# Fitting a two-helix minibinder to a hemerythrin

The site on this hemerythrin from Nautiliaceae poses a problem of mixed chemistry. Methionines, a phenylalanine, a proline and a valine offer greasy surface, but threonines and a charged glutamate lie among them. A binder has to cover the nonpolar parts without leaving polar groups cut off from both water and a partner.

The target sequence: MELNQVAFEPMNEVHNREAEILEKLLQAIEHKEPLEEVYEEFVKDVENHFSFEQELMEKYNFFAKMPHKMEHDKILNELYELRNDLNNYEKMEKYFKEHFIPWLHNHIATMDTVTAGFFNMVGATTN

The starting design, a 64-residue minibinder: SKREELLEKIKPNIALFRFLAERIIEFLEDGDDEDNEEYIEEYIEAMEEILKQIKKLIKMIKSQ

In silico complex, binder last:
């Protein structure tokens, strides 16, 4: 899976890691393997990805930090609800291929691109 | 070129503005959830700031 790169490299690093874990999850879904372990690995990665961005947005007072967080919260709530469906491979495949992946591409192209541009402009660091 | 650099900057801002506006429609269509009113206010505030950035970029593009 290839994702658009943004102007702030630490965000590209967390996005690429998420793409790797998502590919593992998609493979497990396709082969109808037990999903509990890889799904929780993916949810934890998404939590870390969102916390990373949200902490920086707060630290540097990004003007759109609230809508950005609200988009993140919506996704996390959907992922938490899907914990009830780990043996429904058709539902899991449909959610990721028809909803999560299109959302991720658009979120990176719009919200994250503007956010990364802001971080780059203010000289944000991850120390 | 400087003009092309500025065009690449304004495109994601316009795309984000449009996305936020479309999400407001979804909040309104999702019924009378009181939380949606707070979401709408936050989205509108972000759109106002993005519009300021778009106006600044348009001025810079026109000066090229």
């Amino acid at each position: 899976m290839e994702l658009n790169q943004v102007a702030f490299e630490p965000m590209n690093e967390v996005h690429n890691r998420e793409a790797e874990i998502l590919e593992k999850l998609l493979q497990a879904i396709e082969h109808k393997e037990p999903l509990e372990e890889v799904y929780e690995e993916f949810v934890k990665d998404v939590e870390n990805h969102f916390s990373f961005e949200q902490e920086l947005m707060e630290k540097y007072n990004f003007f759109a930090k609230m809508p950005h967080k609200m988009e993140h919260d919506k996704i996390l709530n959907e992922l938490y609800e899907l914990r009830n469906d780990l043996n429904n491979y058709e539902k899991m495949e449909k959610y990721f291929k028809e909803h999560f992946i299109p959302w991720l591409h658009n979120h990176i192209a719009t919200m994250d691109t503007v956010t990364a541009g802001f971080f780059n402009m203010v000289g944000a660091t991850t120390n | 070129s400087k003009r092309e650099e500025l065009l690449e900057k304004i495109k994601p801002n316009i795309a984000l503005f449009r996305f936020l506006a479309e999400r407001i429609i979804e909040f309104l269509e999702d019924g009378d959830d009181e939380d949606n009113e707070e979401y709408i206010e936050e989205y509108i505030e972000a759109m106002e700031e993005i519009l300021k950035q778009i106006k600044k970029l348009i001025k810079m593009i026109k000066s090229q």

No experiment stands behind the structures or binding outcomes here; all are predictions.

The binder's first helix lies against target residues T110, M111, T113 and V114 and reaches across to E71. Its second helix runs along the target's M66, P67, M70 and E71, and meets F63 and A64 in a loop. Below, residues numbered under 60 are the binder's, and the rest are the target's. Each mutant is compared with the parent sequence, meaning the best design up to that point.

## The second helix, from F63 to M70

Y39Q+A46P+E49R changes three contacts on the second helix: Y39 rests on M70, A46 on A64 and P67, and E49 on F63. The variant's predicted affinity for the target decreases. The new residues keep those partners and P46 also reaches F63, but E42 loses M70. A proline within a helix cannot donate a backbone hydrogen bond, so distortion is a plausible cause, though the three mutations cannot be judged separately.

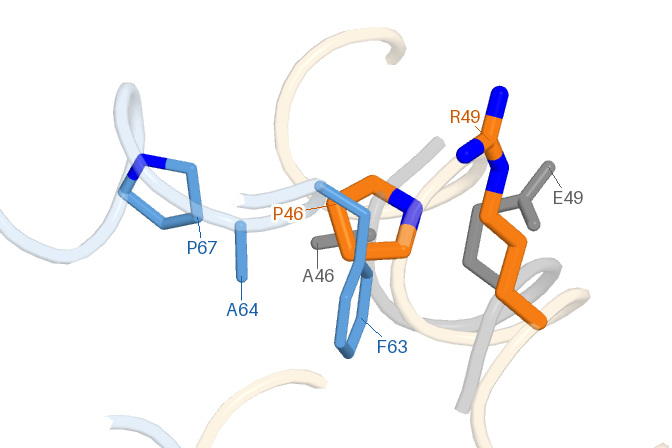
A46P and E49R beside target F63, A64 and P67, with old side chains in gray, new ones in orange and target residues in blue. Only one of the repeated predictions is pictured each time, with dashes for its possible hydrogen bonds; the description keeps to bonds found in a majority of the models.

E42R reverses the charge of a residue lying against both M66 and M70. Modelled binding to the target under E42R is impaired. The arginine keeps M66 but lets go of M70. Charged side chains can pack through their methylene groups, and glutamate's seem better placed for this pair of methionines. The starting design remains the parent.

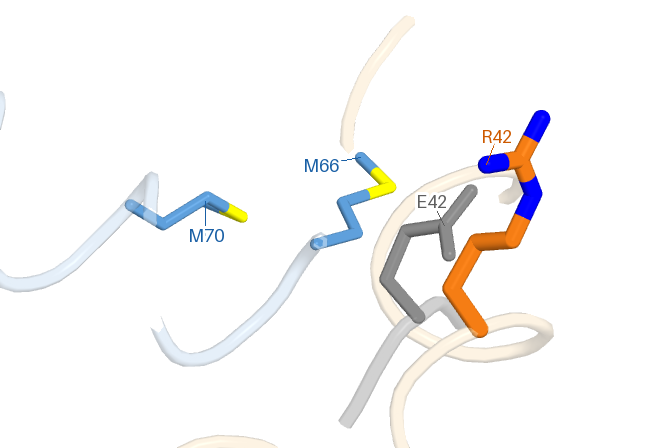
E42R with target M66 and M70.

## The T113 edge and the binder's loop

P12D replaces a proline in the first helix that sits against T113. Introduced into the binder, it gives an improved predicted affinity. D12 still touches T113, while F19 gains a contact with T110 and Q53 gains one with F63. The aspartate forms no salt bridge to the target, so the benefit may come from removing the proline and letting the helix settle. P12D joins the parent sequence.

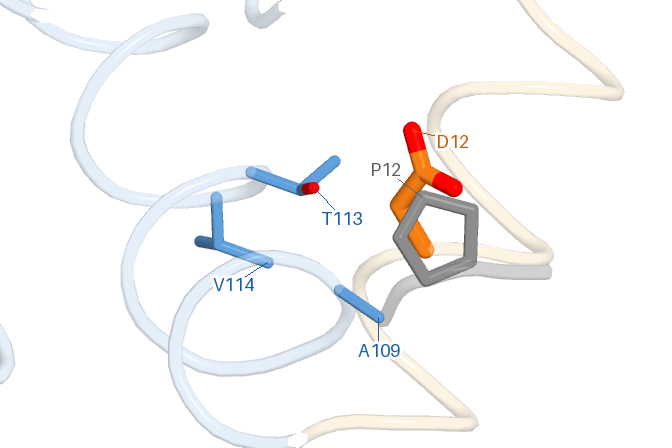
P12D near target A109, T113 and V114.

D32P falls in the loop between the binder's helices, where D32 has no lasting contact with the target. For this variant, the computed affinity holds steady. The proline stays clear of the target too, and loops often accommodate its restricted backbone. The mutation is not carried forward.

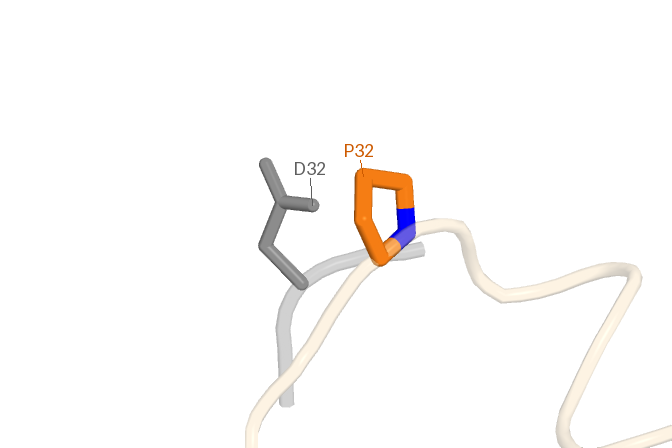
D32P, with no target residue close enough to be drawn.

## The middle of the interface and the V114 flank

L20M+E34K+D35K alters a leucine that only grazes P67 and M111, along with two acidic residues that make no regular target contact. The variant's predicted affinity is maintained. The longer M20 settles against both P67 and M111, and the lysines stay out of the interface. The fuller packing brings no evident net benefit, so the parent is unchanged.

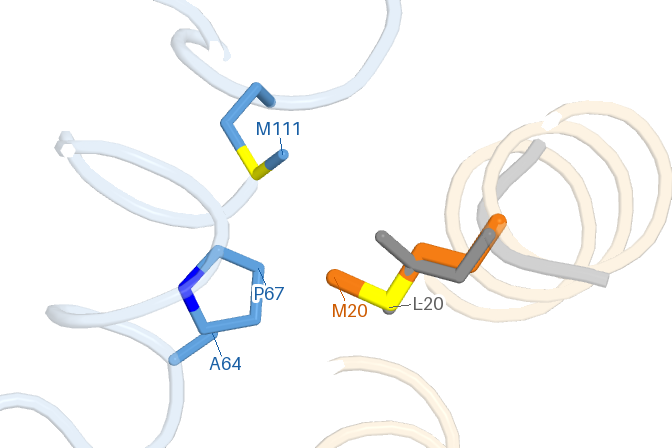
L20M among target A64, P67 and M111.

Y43F removes a single hydroxyl group from a tyrosine that covers P67 and M70 and hydrogen-bonds to E71. Binding under Y43F is predicted to be impaired. The ring keeps both nonpolar partners, and F19 picks up M111, but the hydrogen bond is gone. This is a clean comparison, and it suggests that the target's carboxylate needs a donor here as well as a ring packed beside it.

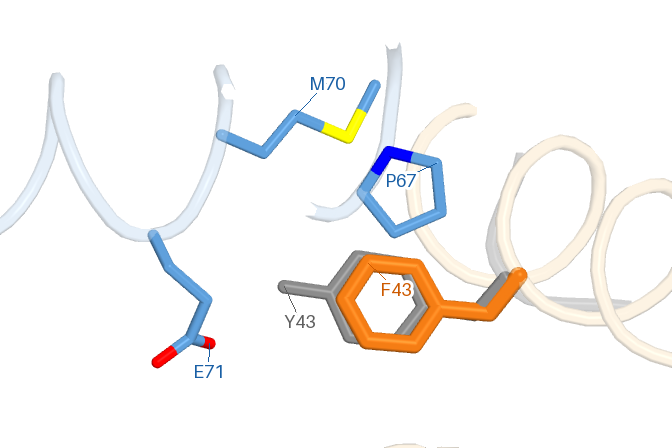
Y43F with target P67, M70 and E71.

N13T changes an asparagine that lightly brushes F63 and V114. In the binder, it gives a modelled affinity that is compromised. T13 only skims V114, and contacts shift elsewhere: L16 loses T110, A46 loses A64 and E49 loses F63, while F19 gains N106 and M111 and L20 gains P67. Threonine branches close to the backbone, which may nudge the helices into a less favorable seating. The parent keeps N13.

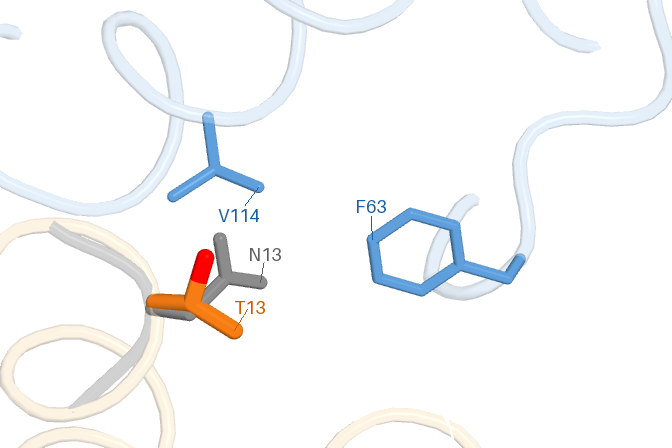
N13T beside target F63 and V114.

## Around the target's E71

F19T+R23K+E38Y changes two neighbors of E71. F19 lies against it and T110, and R23 forms a salt bridge with it; the third residue, E38, touches M70. For this variant, the predicted affinity declines sharply. Y38 keeps M70, but T19 hardly reaches T110, K23 hardly reaches E71, and the unmutated Y43 loses its hydrogen bond. Lysine preserves the positive charge without preserving the bridge. The combined loss of partners for E71 probably explains the drop, although no one mutation can be blamed.

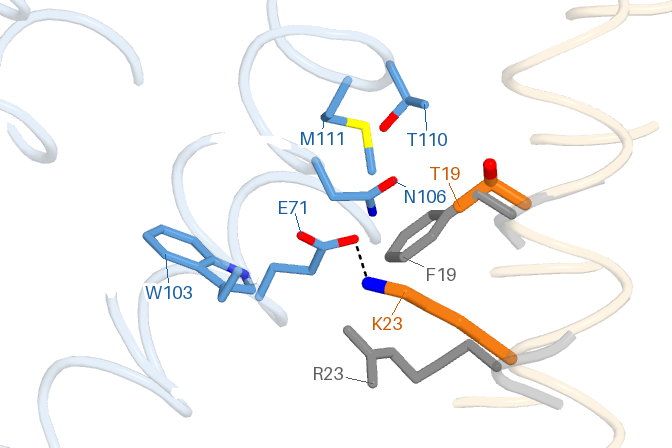
F19T and R23K with target E71, W103, N106, T110 and M111.

D12S+F19H+Y43M replaces the aspartate on T113 and both aromatic residues at E71: F19, which also touches T110, and Y43, which also covers P67 and M70. The variant's computed affinity decreases steeply. H19 packs against E71 and hydrogen-bonds to it but leaves T110, M43 holds only P67, and S12 makes just glancing contact with T113 and V114. E42 and Q53 also lose contacts, while L20 and F27 gain some. A new donor for E71 apparently cannot make up for so much disturbed packing.

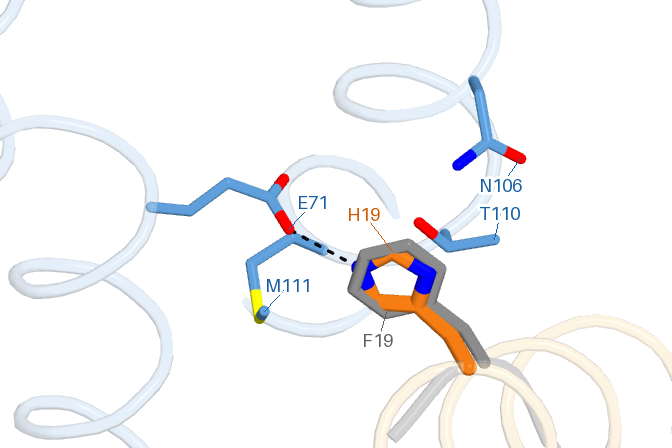
F19H with target E71, N106, T110 and M111.

F19N changes only the phenylalanine that spans E71 and T110. Predicted binding under F19N is impaired. The asparagine hydrogen-bonds to E71, but the ring's packing disappears and Y43 loses its own bond to that glutamate. L20 moves onto P67. In effect, one donor is traded for another at the cost of a broad nonpolar surface. Together with the threonine and histidine mutants, this suggests that position 19 serves better as a hydrophobic cover than as a polar partner. None of these mutants replaces the parent.

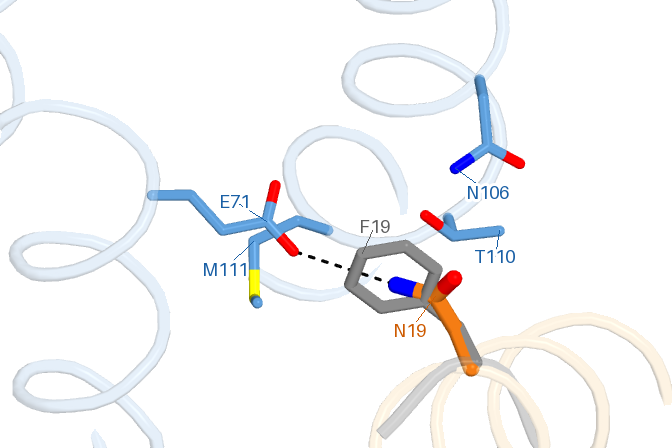
F19N with target E71, N106, T110 and M111.

## Across V114, T110 and P67

N13H+I24V+K59D combines a change to the asparagine at the fringe of F63 and V114 with two at positions that have no persistent target contact. Introduced together, they give an improved modelled affinity. H13 packs properly against V114, while V24 and D59 remain off the interface. A flat imidazole may cover the valine in a way that neither asparagine nor threonine does. That makes N13H the likeliest contributor, but the other two could act through the binder's fold or charge. All three enter the parent sequence.

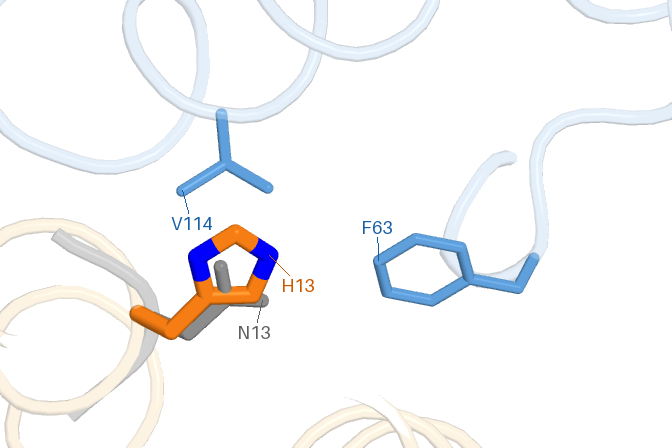
N13H beside target F63 and V114.

L16F enlarges a leucine nestled among T110, M111 and V114. For the L16F variant, the predicted affinity declines. F16 keeps all three partners and adds A64, and F19 gains M111, so the contacts alone do not explain the result. Perhaps the rigid ring fits awkwardly in a space that leucine already fills. L16 stays.

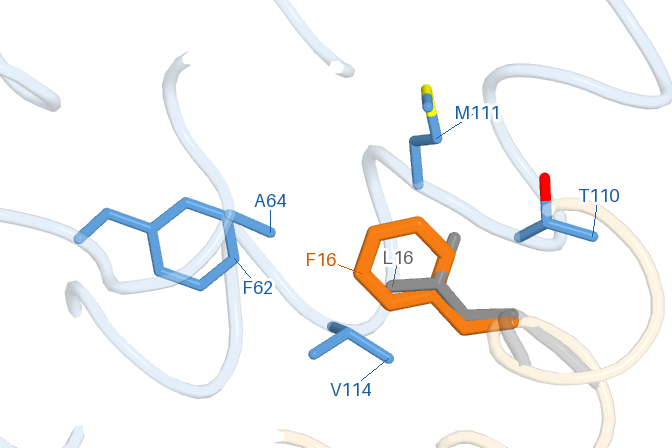
L16F among target F62, A64, T110, M111 and V114.

F19Y+Y43I+A46L changes F19 on E71 and T110, Y43 on P67, M70 and E71, and the small A46 on A64 and P67. The variant's predicted affinity decreases drastically. No reliable bound arrangement emerges, so its contacts cannot be read. Isoleucine cannot supply the hydrogen bond of Y43, and leucine may crowd the space that alanine occupies, but these are chemical guesses. The mutant says little about F19Y on its own.

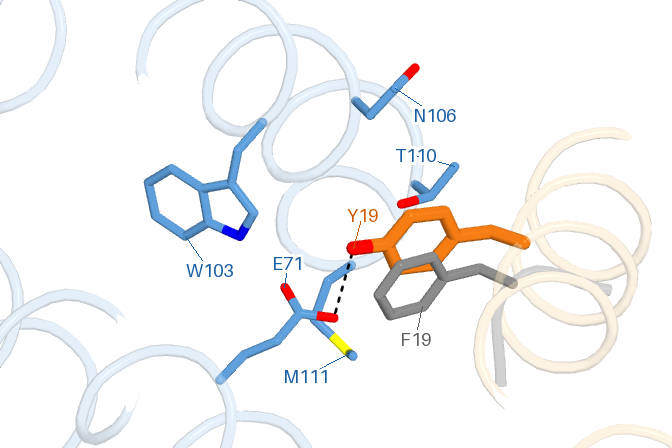
F19Y with target E71, W103, N106, T110 and M111.

## The rim, from M70 to T113

L20M+Y39M+E49D revisits the leucine that grazes P67 and M111, and also changes Y39 on M70 and E49 on F63. Modelled binding under this combination is preserved. M20 again packs against both neighbors, M39 keeps M70 and D49 keeps F63. Positions 39 and 49 seem to tolerate other side chains that can reach the same partners. The parent stays as it is.

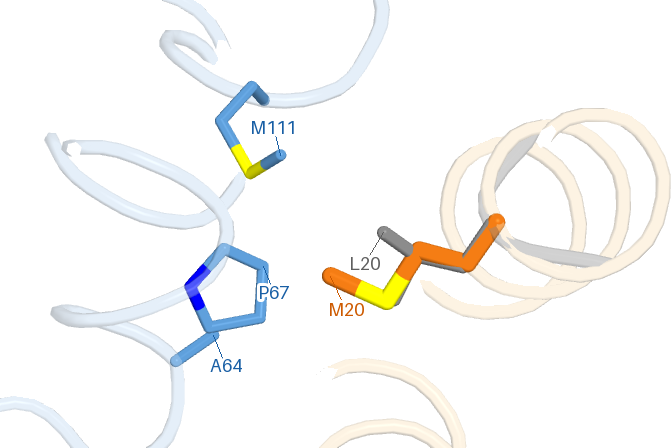
L20M with target A64, P67 and M111.

L20M+D33T+E49D pairs the same changes near P67, M111 and F63 with one at D33, which has no stable contact with the target. These mutations give a predicted affinity that is conserved, and they are not adopted. M20 and D49 pack as before, and T33 stays clear. In every combination tried, methionine at position 20 makes closer contact without a better outcome, so touching more of the target is evidently not enough.

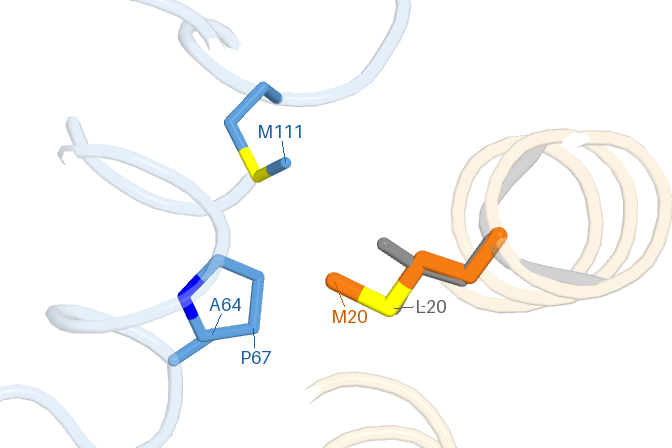
L20M near target A64, P67 and M111.

D12E lengthens the acidic side chain resting on T113 by one methylene. For this variant, the computed affinity holds steady. E12 keeps the same contact, which fits the idea that the earlier gain owes more to losing proline than to aspartate's exact shape. The parent retains D12.

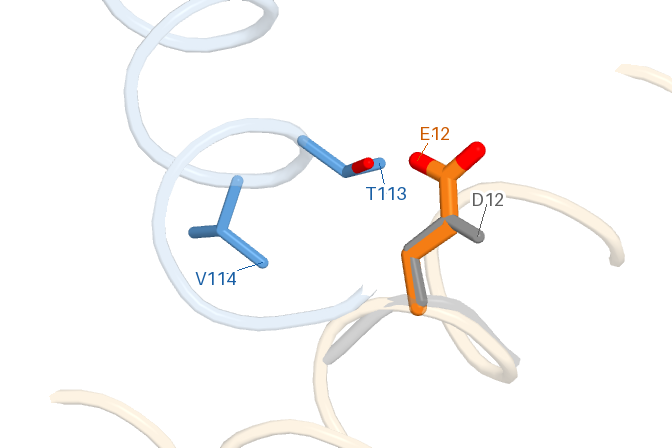
D12E beside target T113 and V114.

## What this surface asks of a binder

The best design carries P12D+N13H+I24V+K59D. It is predicted to bind far better than the starting design, and its interface is modelled with confidence.

Its sequence: SKREELLEKIKDHIALFRFLAERVIEFLEDGDDEDNEEYIEEYIEAMEEILKQIKKLIDMIKSQ

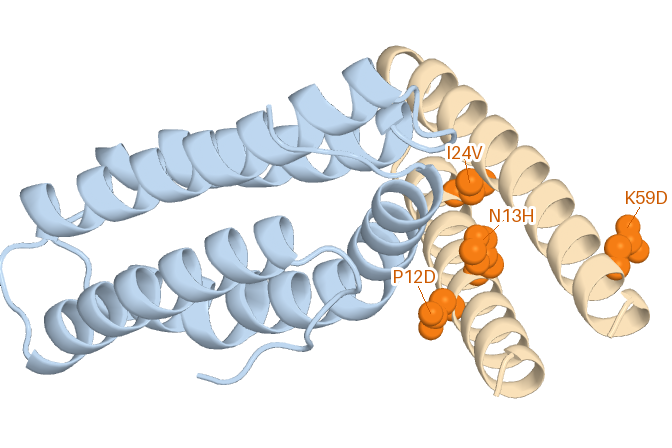
The whole final complex, with the target in pale blue, the binder in pale orange and side chains that differ from the start as orange spheres.

The predictions favor surrounding the target's E71 with three kinds of side chain: a tyrosine at binder position 43 to donate a hydrogen bond while covering P67 and M70, an arginine at 23 for the salt bridge, and a phenylalanine at 19 to pack across to T110. The case for Y43 and F19 rests on single mutations, while R23 is changed only in combination.

On the first helix, they also favor leucine at 16 against T110, M111 and V114, either acidic residue at 12 against T113, and probably histidine at 13 against V114. On the second, glutamate at 42 spans M66 and M70, a small residue at 46 appears to suit A64 and P67, and E49, I50 and Q53 gather around F63. Positions 20, 39 and 49 and the binder's loop allow some variation.

The models argue against proline in the contacting helices, threonine at 13, a bulky ring at 16, a small polar residue at 19, arginine at 42, and any change that costs Y43 its hydrogen bond to E71.